Scientist: The target is a bacterial HTH-like domain-containing protein: MTENELGKILREMYDNAPAGDKVANVHLFGVKYASILLENDINLKEIINASGLKPSYVTEISNGIKLSKYVILKC

The starting nanobody, numbered sequentially along its chain, is: QLQLVESGGGLVQAGGSMRLSCAASRNVHIEMWGWHRQAPGKQRELVAKILYDLTYYADSVKGRFTISRDNTKNTVYLQMNSLKVEDTAVYYCAATDAEGAARYWGQGTQVTVSS

Structure prediction before any mutation:
């Protein structure tokens, strides 16, 4: 998967999230894609740029990746 | 501008050990550190990566190399054990900062493993 594809997914998850759950869905993105983000040479800035979200959201992605060792997604 | 300074490279006999260090020039929050290498005539490849306490290693180095970080020194380390001739490369550190997700590269340090 490319940074552009990941950024599109992030944007869709963000946009589709209920009000009040926007940041939670950025965390869920980090959890869901943690394997891809950790196991590949992925540029988080390119993901954020492709998503149109502000650069500070890179921390929320990283927090989601961190959570991935403690949680399993329901789907 | 964030600068990354590698140290610790050099010549080592096969089977030996070496530790690389990479320090950031400013006290900034680094989200993720990585070590890459480029052997002559080959493309640069990811060797190891660390995000908080989550680590990744390329299959070719798994079990032999260990990445670690010291946040108080803004420094990442690569401990390389059981070195092989094929580990010969220029090793680069990489850092992704928290502010803009920018990725910074060191200038590289040569590691040469002789048989």
């Amino acid at each position: 998967m490319t940074e552009n594809e990941l950024g599109k997914i992030l944007r869709e998850m963000y946009d589709n999230a209920p009000a009040g759950d926007k940041v939670a869905n950025v965390h869920l993105f980090g959890v869901k894609y943690a394997s891809i983000l950790l196991e590949n040479d992925i540029n988080l800035k390119e993901i954020i740029n492709a998503s149109g979200l502000k650069p500070s959201y890179v921390t929320e992605i990283s927090n989601g990746i961190k959570l991935s060792k403690y949680v399993i997604l329901k789907c | 501008q964030l600068q990354l300074v590698e140290s610790g490279g050099g010549l080592v006999q096969a089977g030996g050990s070496m530790r690389l260090s990479c320090a950031a020039s400013r006290n900034v929050h680094i989200e993720m550190w990585g070590w890459h290498r480029q052997a002559p005539g080959k493309q640069r490849e990811l060797v190891a990566k660390i995000l908080y306490d989550l680590t990744y290693y390329a299959d070719s180095v798994k079990g032999r190399f260990t990445i670690s970080r010291d946040n108080t020194k803004n420094t990442v380390y690569l401990q390389m054990n059981s070195l092989k001739v094929e580990d010969t490369a220029v090793y680069y550190c990489a850092a992704t900062d928290a502010e803009g997700a920018a990725r910074y590269w060191g200038q590289g340090t040569q590691v040469t493993v002789s048989s």

All structures and outcomes here are computed predictions, not measurements.

How does R103H, in the binder's CDR3, fare?

Colleague: It is inferior to the start by the score. Neither version is placed reliably on the target, so contacts cannot say why. The start remains the running best.

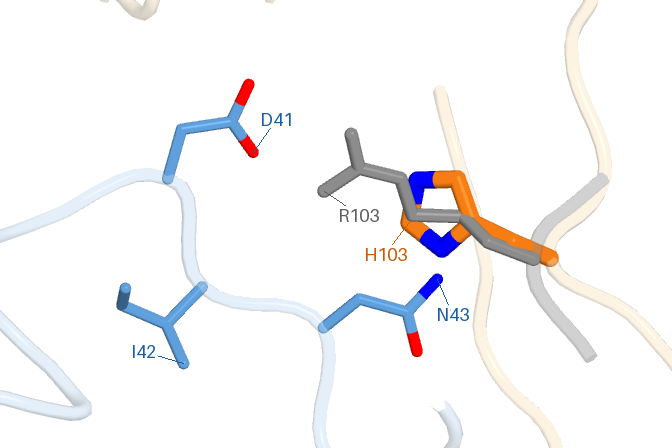
R103H near target D41, I42 and N43, with the old side chain gray, the new one orange and target residues blue. Dashes in these pictures mark polar contacts in a single prediction; some don't hold up in repeat predictions, and the text doesn't count them.

Scientist: What about Y52D, in CDR2?

Colleague: By the score it is superior, and it becomes the running best. The model now settles on a pose, where D52 lies against target K66 and forms a salt bridge with target K69. An acid plausibly suits these two helical lysines.

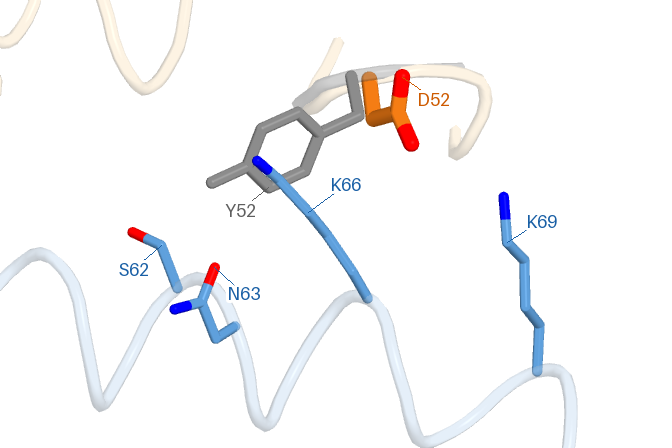
Y52D with target S62, N63, K66 and K69.

Scientist: And adding H29R, in CDR1?

Colleague: That is far superior by the score, and is carried forward. H29 has no stable partner, whereas R29 hydrogen-bonds to target T59. Arginine's longer reach may be what helps.

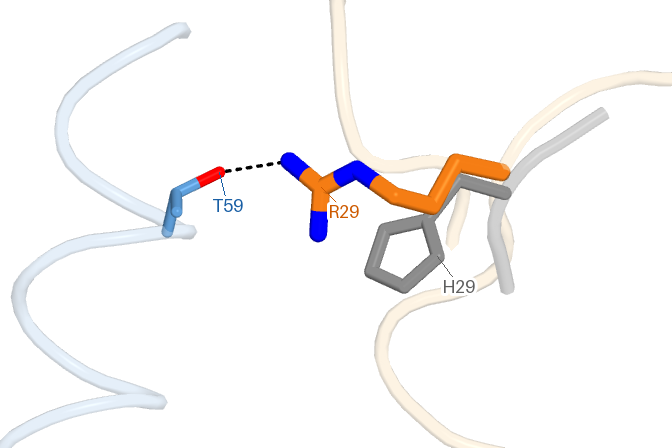
H29R beside target T59.

Scientist: What does A101E do in CDR3?

Colleague: It makes the design far inferior by the score. A101 nestles against target K45 and V58, and with glutamate no dependable pose emerges. The spot may be too tight for a long, charged group, despite the nearby lysine.

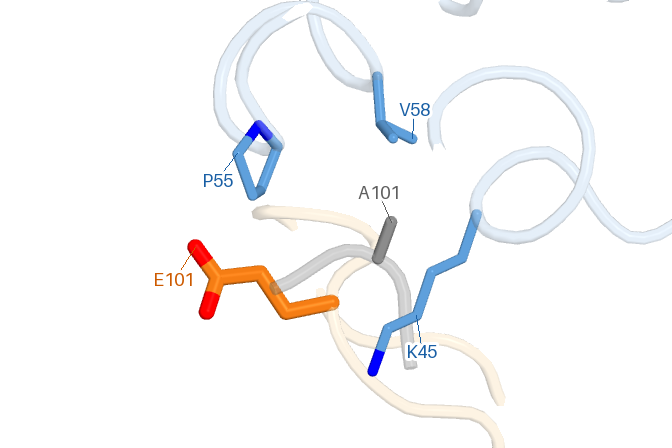
A101E with target K45, P55 and V58.

Scientist: How about E31D, in CDR1?

Colleague: Far inferior by the score. The shorter acid keeps the hydrogen bond to target S62 but stops resting on target T59. Binder R29 also loses that threonine, and binder L51 leaves the serine. New salt bridges, from D31 to target K66 and binder D52 to target K69, apparently cannot compensate.

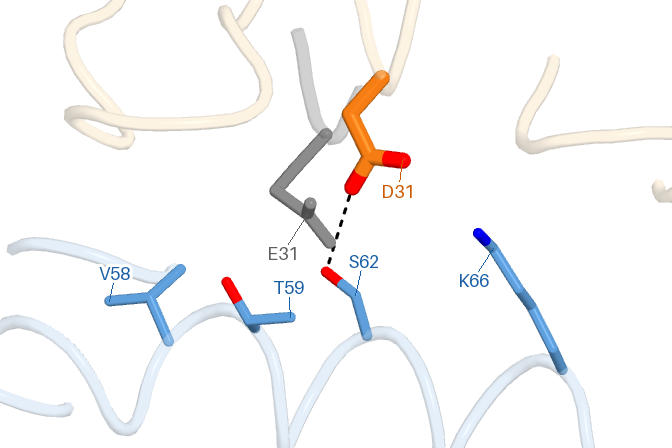
E31D with target V58, T59, S62 and K66.

Scientist: What comes of Y56R, in CDR2?

Colleague: The result is inferior by the score. Both side chains lie against target L38 and E39, but only tyrosine hydrogen-bonds to the latter's backbone, which may explain the difference.

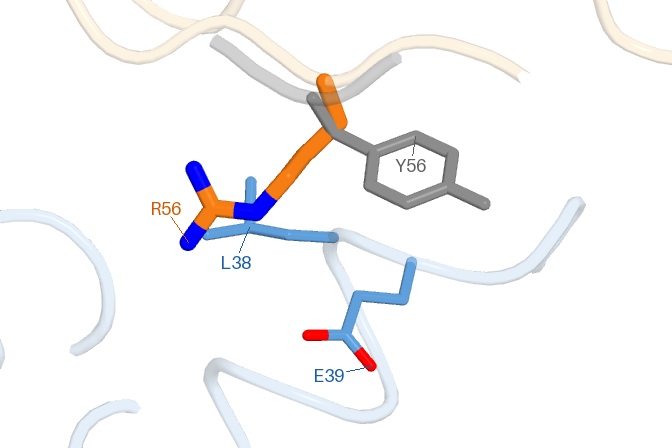
Y56R beside target L38 and E39.

Scientist: And G100T+A102N, both in CDR3?

Colleague: Together they are superior by the score, and both join the running best. The old residues only graze target K45. Now T100 makes a backbone hydrogen bond with that lysine, and N102 hydrogen-bonds to it too. This probably helps anchor the loop, though neither mutation can be credited alone.

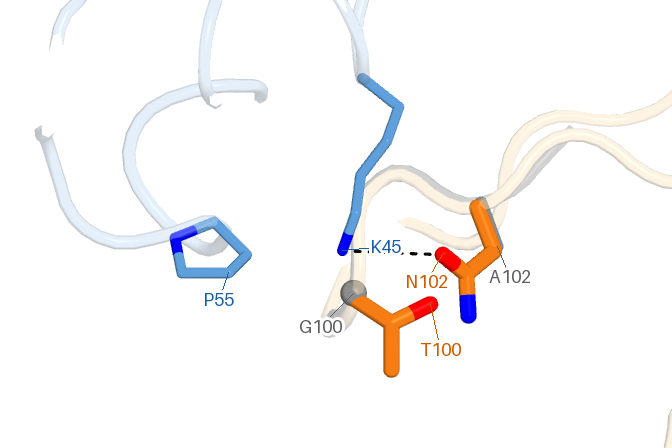
G100T+A102N with target K45 and P55.

Scientist: What happens with T100W?

Colleague: It proves far inferior by the score. Tryptophan trades the bond with target K45 for packing against target L44, V58 and S62, and the pose shifts. Binder E31 gains a salt bridge to target K66, but it and binder R29 both lose target T59. The bulky ring seems to displace useful contacts.

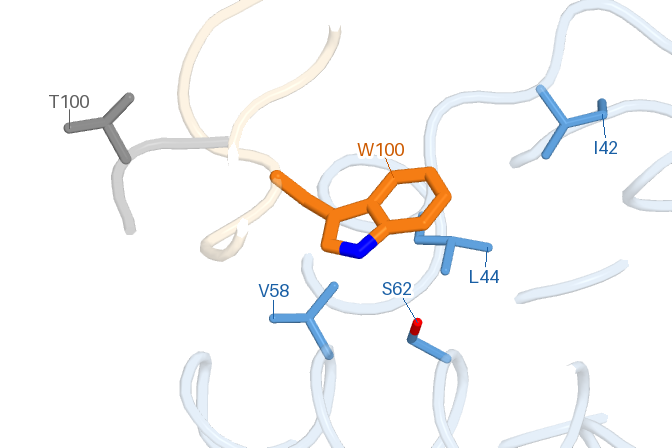
T100W with target I42, L44, V58 and S62, the old binder overlaid on the new pose.

Scientist: How does E99Q+R103T compare?

Colleague: By the score, this CDR3 pair is far inferior. Binder position 99 merely skims target P55 and S56 either way. R103, however, forms a salt bridge with D41 in a target loop, while T103 only brushes target N43. Binder E31 also loses its packing against target T59, and binder D52 a salt bridge to target K66. The arginine is the likelier cause, but this trial cannot separate the two.

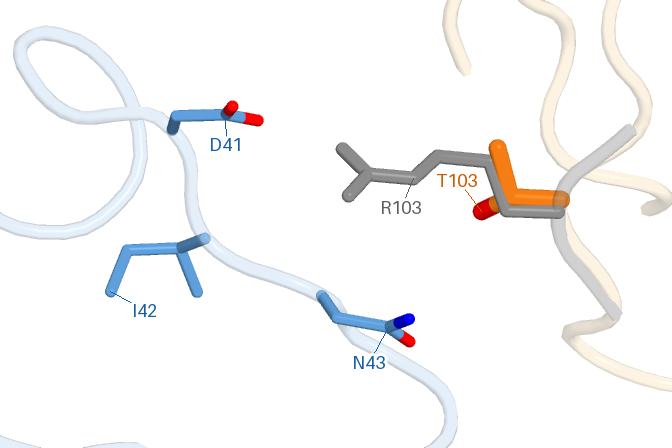
R103T with target D41, I42 and N43.

Scientist: And R103S alone?

Colleague: Also far inferior by the score. Serine gives up the bridge to target D41 for a glancing contact with target N43, although binder A98 gains a backbone hydrogen bond to target T59. With the histidine and threonine variants, this suggests the position needs length and positive charge.

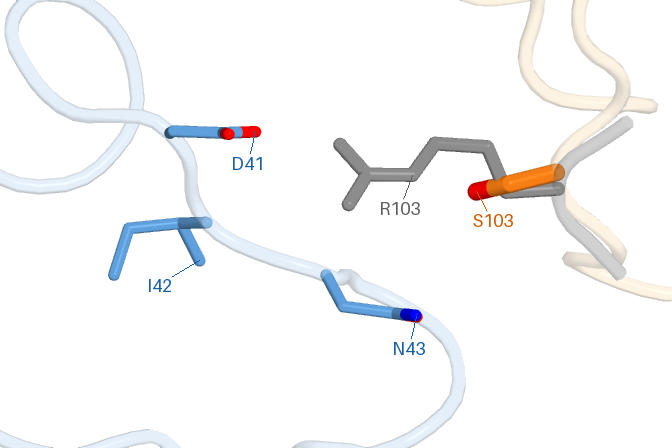
R103S with target D41, I42 and N43.

Scientist: Where does A101V land?

Colleague: It is inferior to the running best by the score. Valine keeps target K45 and V58 and adds target L44 and P55, but binder E31 no longer rests on target T59. As with glutamate here, extra bulk may disturb the fit.

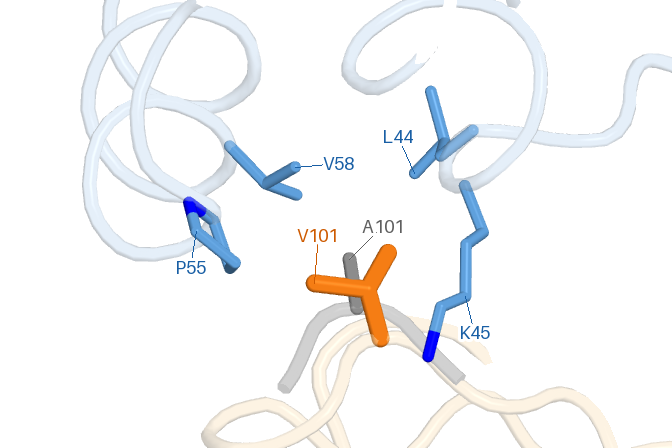
A101V among target L44, K45, P55 and V58.

Scientist: What of L51I, in CDR2?

Colleague: Superior by the score, so it enters the running best. Isoleucine stays against target I65 and K66 and lets go of target S62, while binder E31 gains packing with target V58. The two side chains are equal in size, so the different branching perhaps seats this helix better.

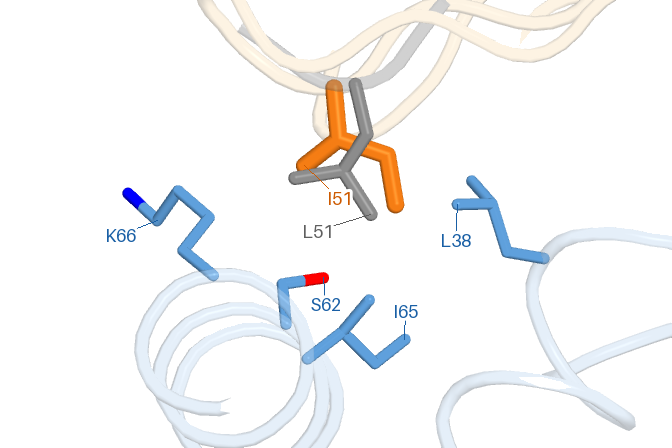
L51I with target L38, S62, I65 and K66.

Scientist: How does M32V+A98Y turn out?

Colleague: That design is far inferior by the score and has no trustworthy pose. In the running best, M32 in CDR1 leans on target L44, and A98 in CDR3 lightly touches target P55, S56, V58 and T59. Shortening one could remove a hydrophobic contact and enlarging the other could crowd the helix, but their effects are not separated.

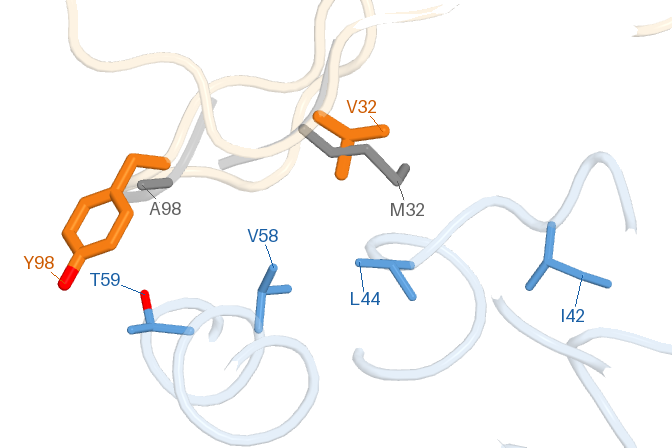
M32V+A98Y with target I42, L44, V58 and T59.

Scientist: And N102D, in CDR3?

Colleague: It is about level by the score, so N102 stays. The hydrogen bond to target K45 becomes a salt bridge. A neutral polar partner seems sufficient, perhaps because pairing charges also means stripping water from them.

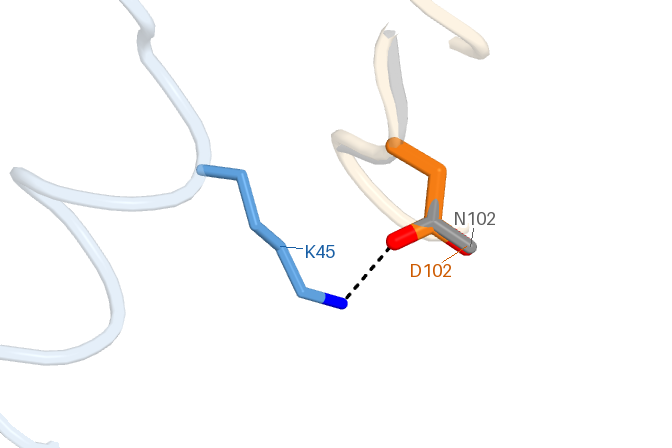
N102D beside target K45.

Scientist: What does I51V+R103V give?

Colleague: A design far inferior by the score. V51 touches target L38 instead of I65 and K66, and V103 cannot form the bridge to target D41. Binder A98 gains a backbone hydrogen bond to target T59, but binder E31, H36 and L46 lose packing with target V58, D41 and N40, respectively. Losing the arginine could suffice, judging by R103S, so the share of I51V is unclear.

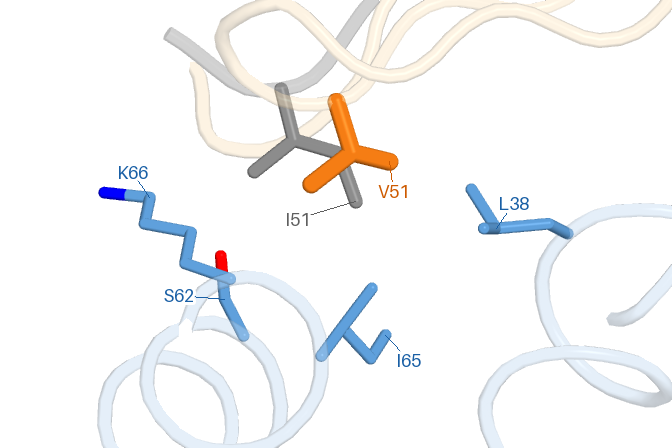
I51V with target L38, S62, I65 and K66.

Scientist: How about K49Y, in CDR2?

Colleague: By the score it is far inferior. K49 hydrogen-bonds to the backbone of target L37, L38 and N40, where a helix gives way to a loop. Lysine's amino group probably suits the carbonyls exposed there. Tyrosine keeps only the packing against target L38. Binder E31 and M32 also come off target V58 and L44, and binder Y56 loses its bond to target E39.

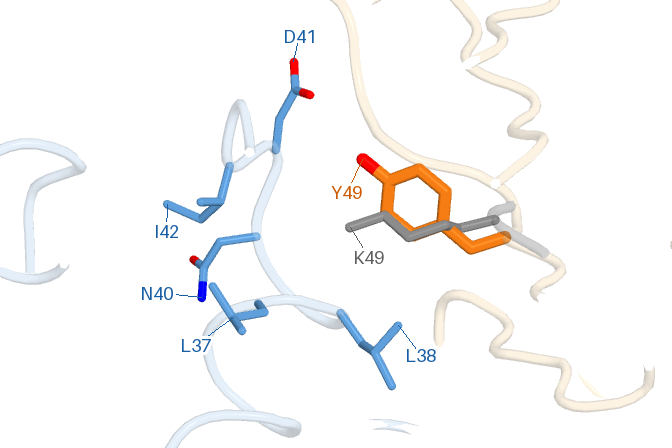
K49Y with target L37, L38, N40, D41 and I42.

Scientist: What is the outcome of R29Q+Y56K?

Colleague: The pair comes out far inferior by the score. Q29 loses the hydrogen bond to target T59. K56 forms a salt bridge with target E39 but gives up that residue's backbone and the packing with target L38. Binder L46, D52 and L54 also lose packing with target N40, K66 and I65, respectively. Either mutation could contribute.

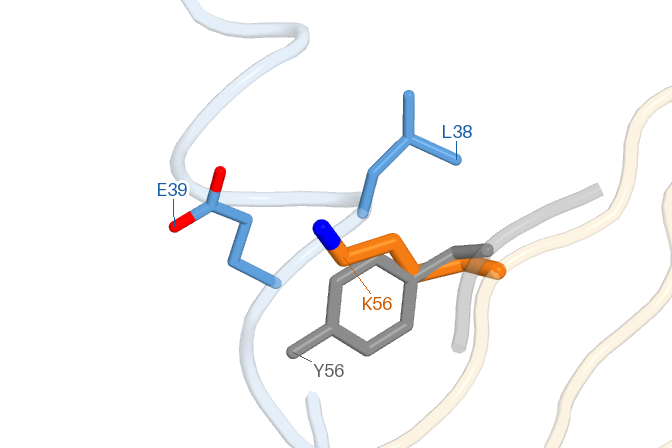
Y56K, from R29Q+Y56K, beside target L38 and E39.

Scientist: And Y56K by itself?

Colleague: Far inferior by the score even alone. Lysine lies against target L38 and E39, with a salt bridge to the latter replacing the backbone hydrogen bond. Binder L46 and L54 again come away from target N40 and I65. Taken with Y56R, this suggests tyrosine's ring and hydroxyl matter more than a complementary charge.

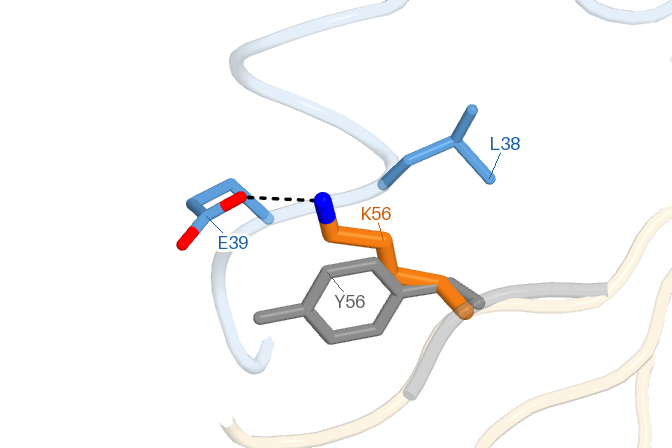
Y56K beside target L38 and E39.

Scientist: What does A101V do now that the binder carries I51?

Colleague: It is again inferior by the score. Alanine already touches target K45, P55 and V58 here. Valine adds target L44, while binder E31 loses packing with target S62. In both backgrounds, added contact in CDR3 seems to come at CDR1's expense.

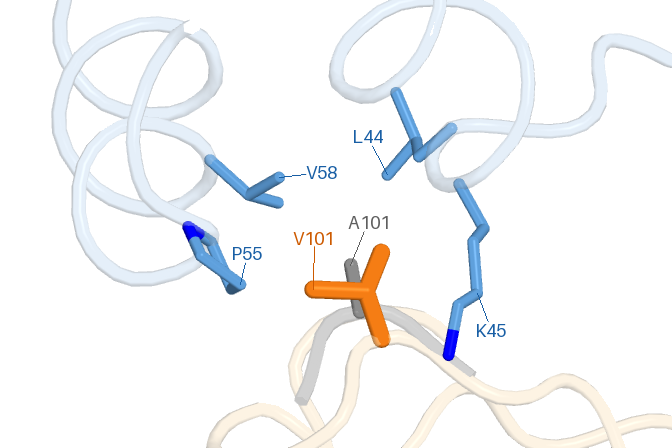
A101V among target L44, K45, P55 and V58.

Scientist: Which design is best overall?

Colleague: The one carrying H29R+L51I+Y52D+G100T+A102N. It is far superior to the start by the score, and its interface is predicted with confidence: QLQLVESGGGLVQAGGSMRLSCAASRNVRIEMWGWHRQAPGKQRELVAKIIDDLTYYADSVKGRFTISRDNTKNTVYLQMNSLKVEDTAVYYCAATDAETANRYWGQGTQVTVSS

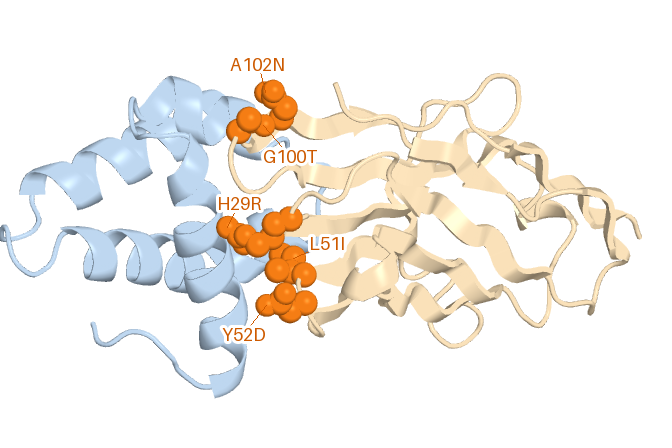
The whole final complex, with the target pale blue, the binder pale orange and side chains differing from the start as orange spheres.

Scientist: So what does this target want from a binder?

Colleague: Around target L37 to D41, the predictions favor a lysine at binder position 49 and a tyrosine at 56 to hydrogen-bond to the backbone, and an arginine at 103 to pair with the aspartate. The binder's framework H36 and L46 pack alongside.

Along the target helix from V58 to K69, they favor long polar side chains, binder R29 and E31, that reach target T59, and an acid at binder position 52 facing the lysines. Binder I51 and L54 supply hydrophobic contact with target I65 and K66, while binder M32 meets target L44 nearby.

At target K45, they favor modest polar residues, binder T100 with N102 or D102, flanking a small A101.

They disfavor added bulk at binder positions 100 and 101, a shorter acid at 31, positive charge at 56, and replacing K49 or R103. An extra salt bridge or hydrophobic contact is not expected to strengthen binding when it costs existing hydrogen bonds and packing.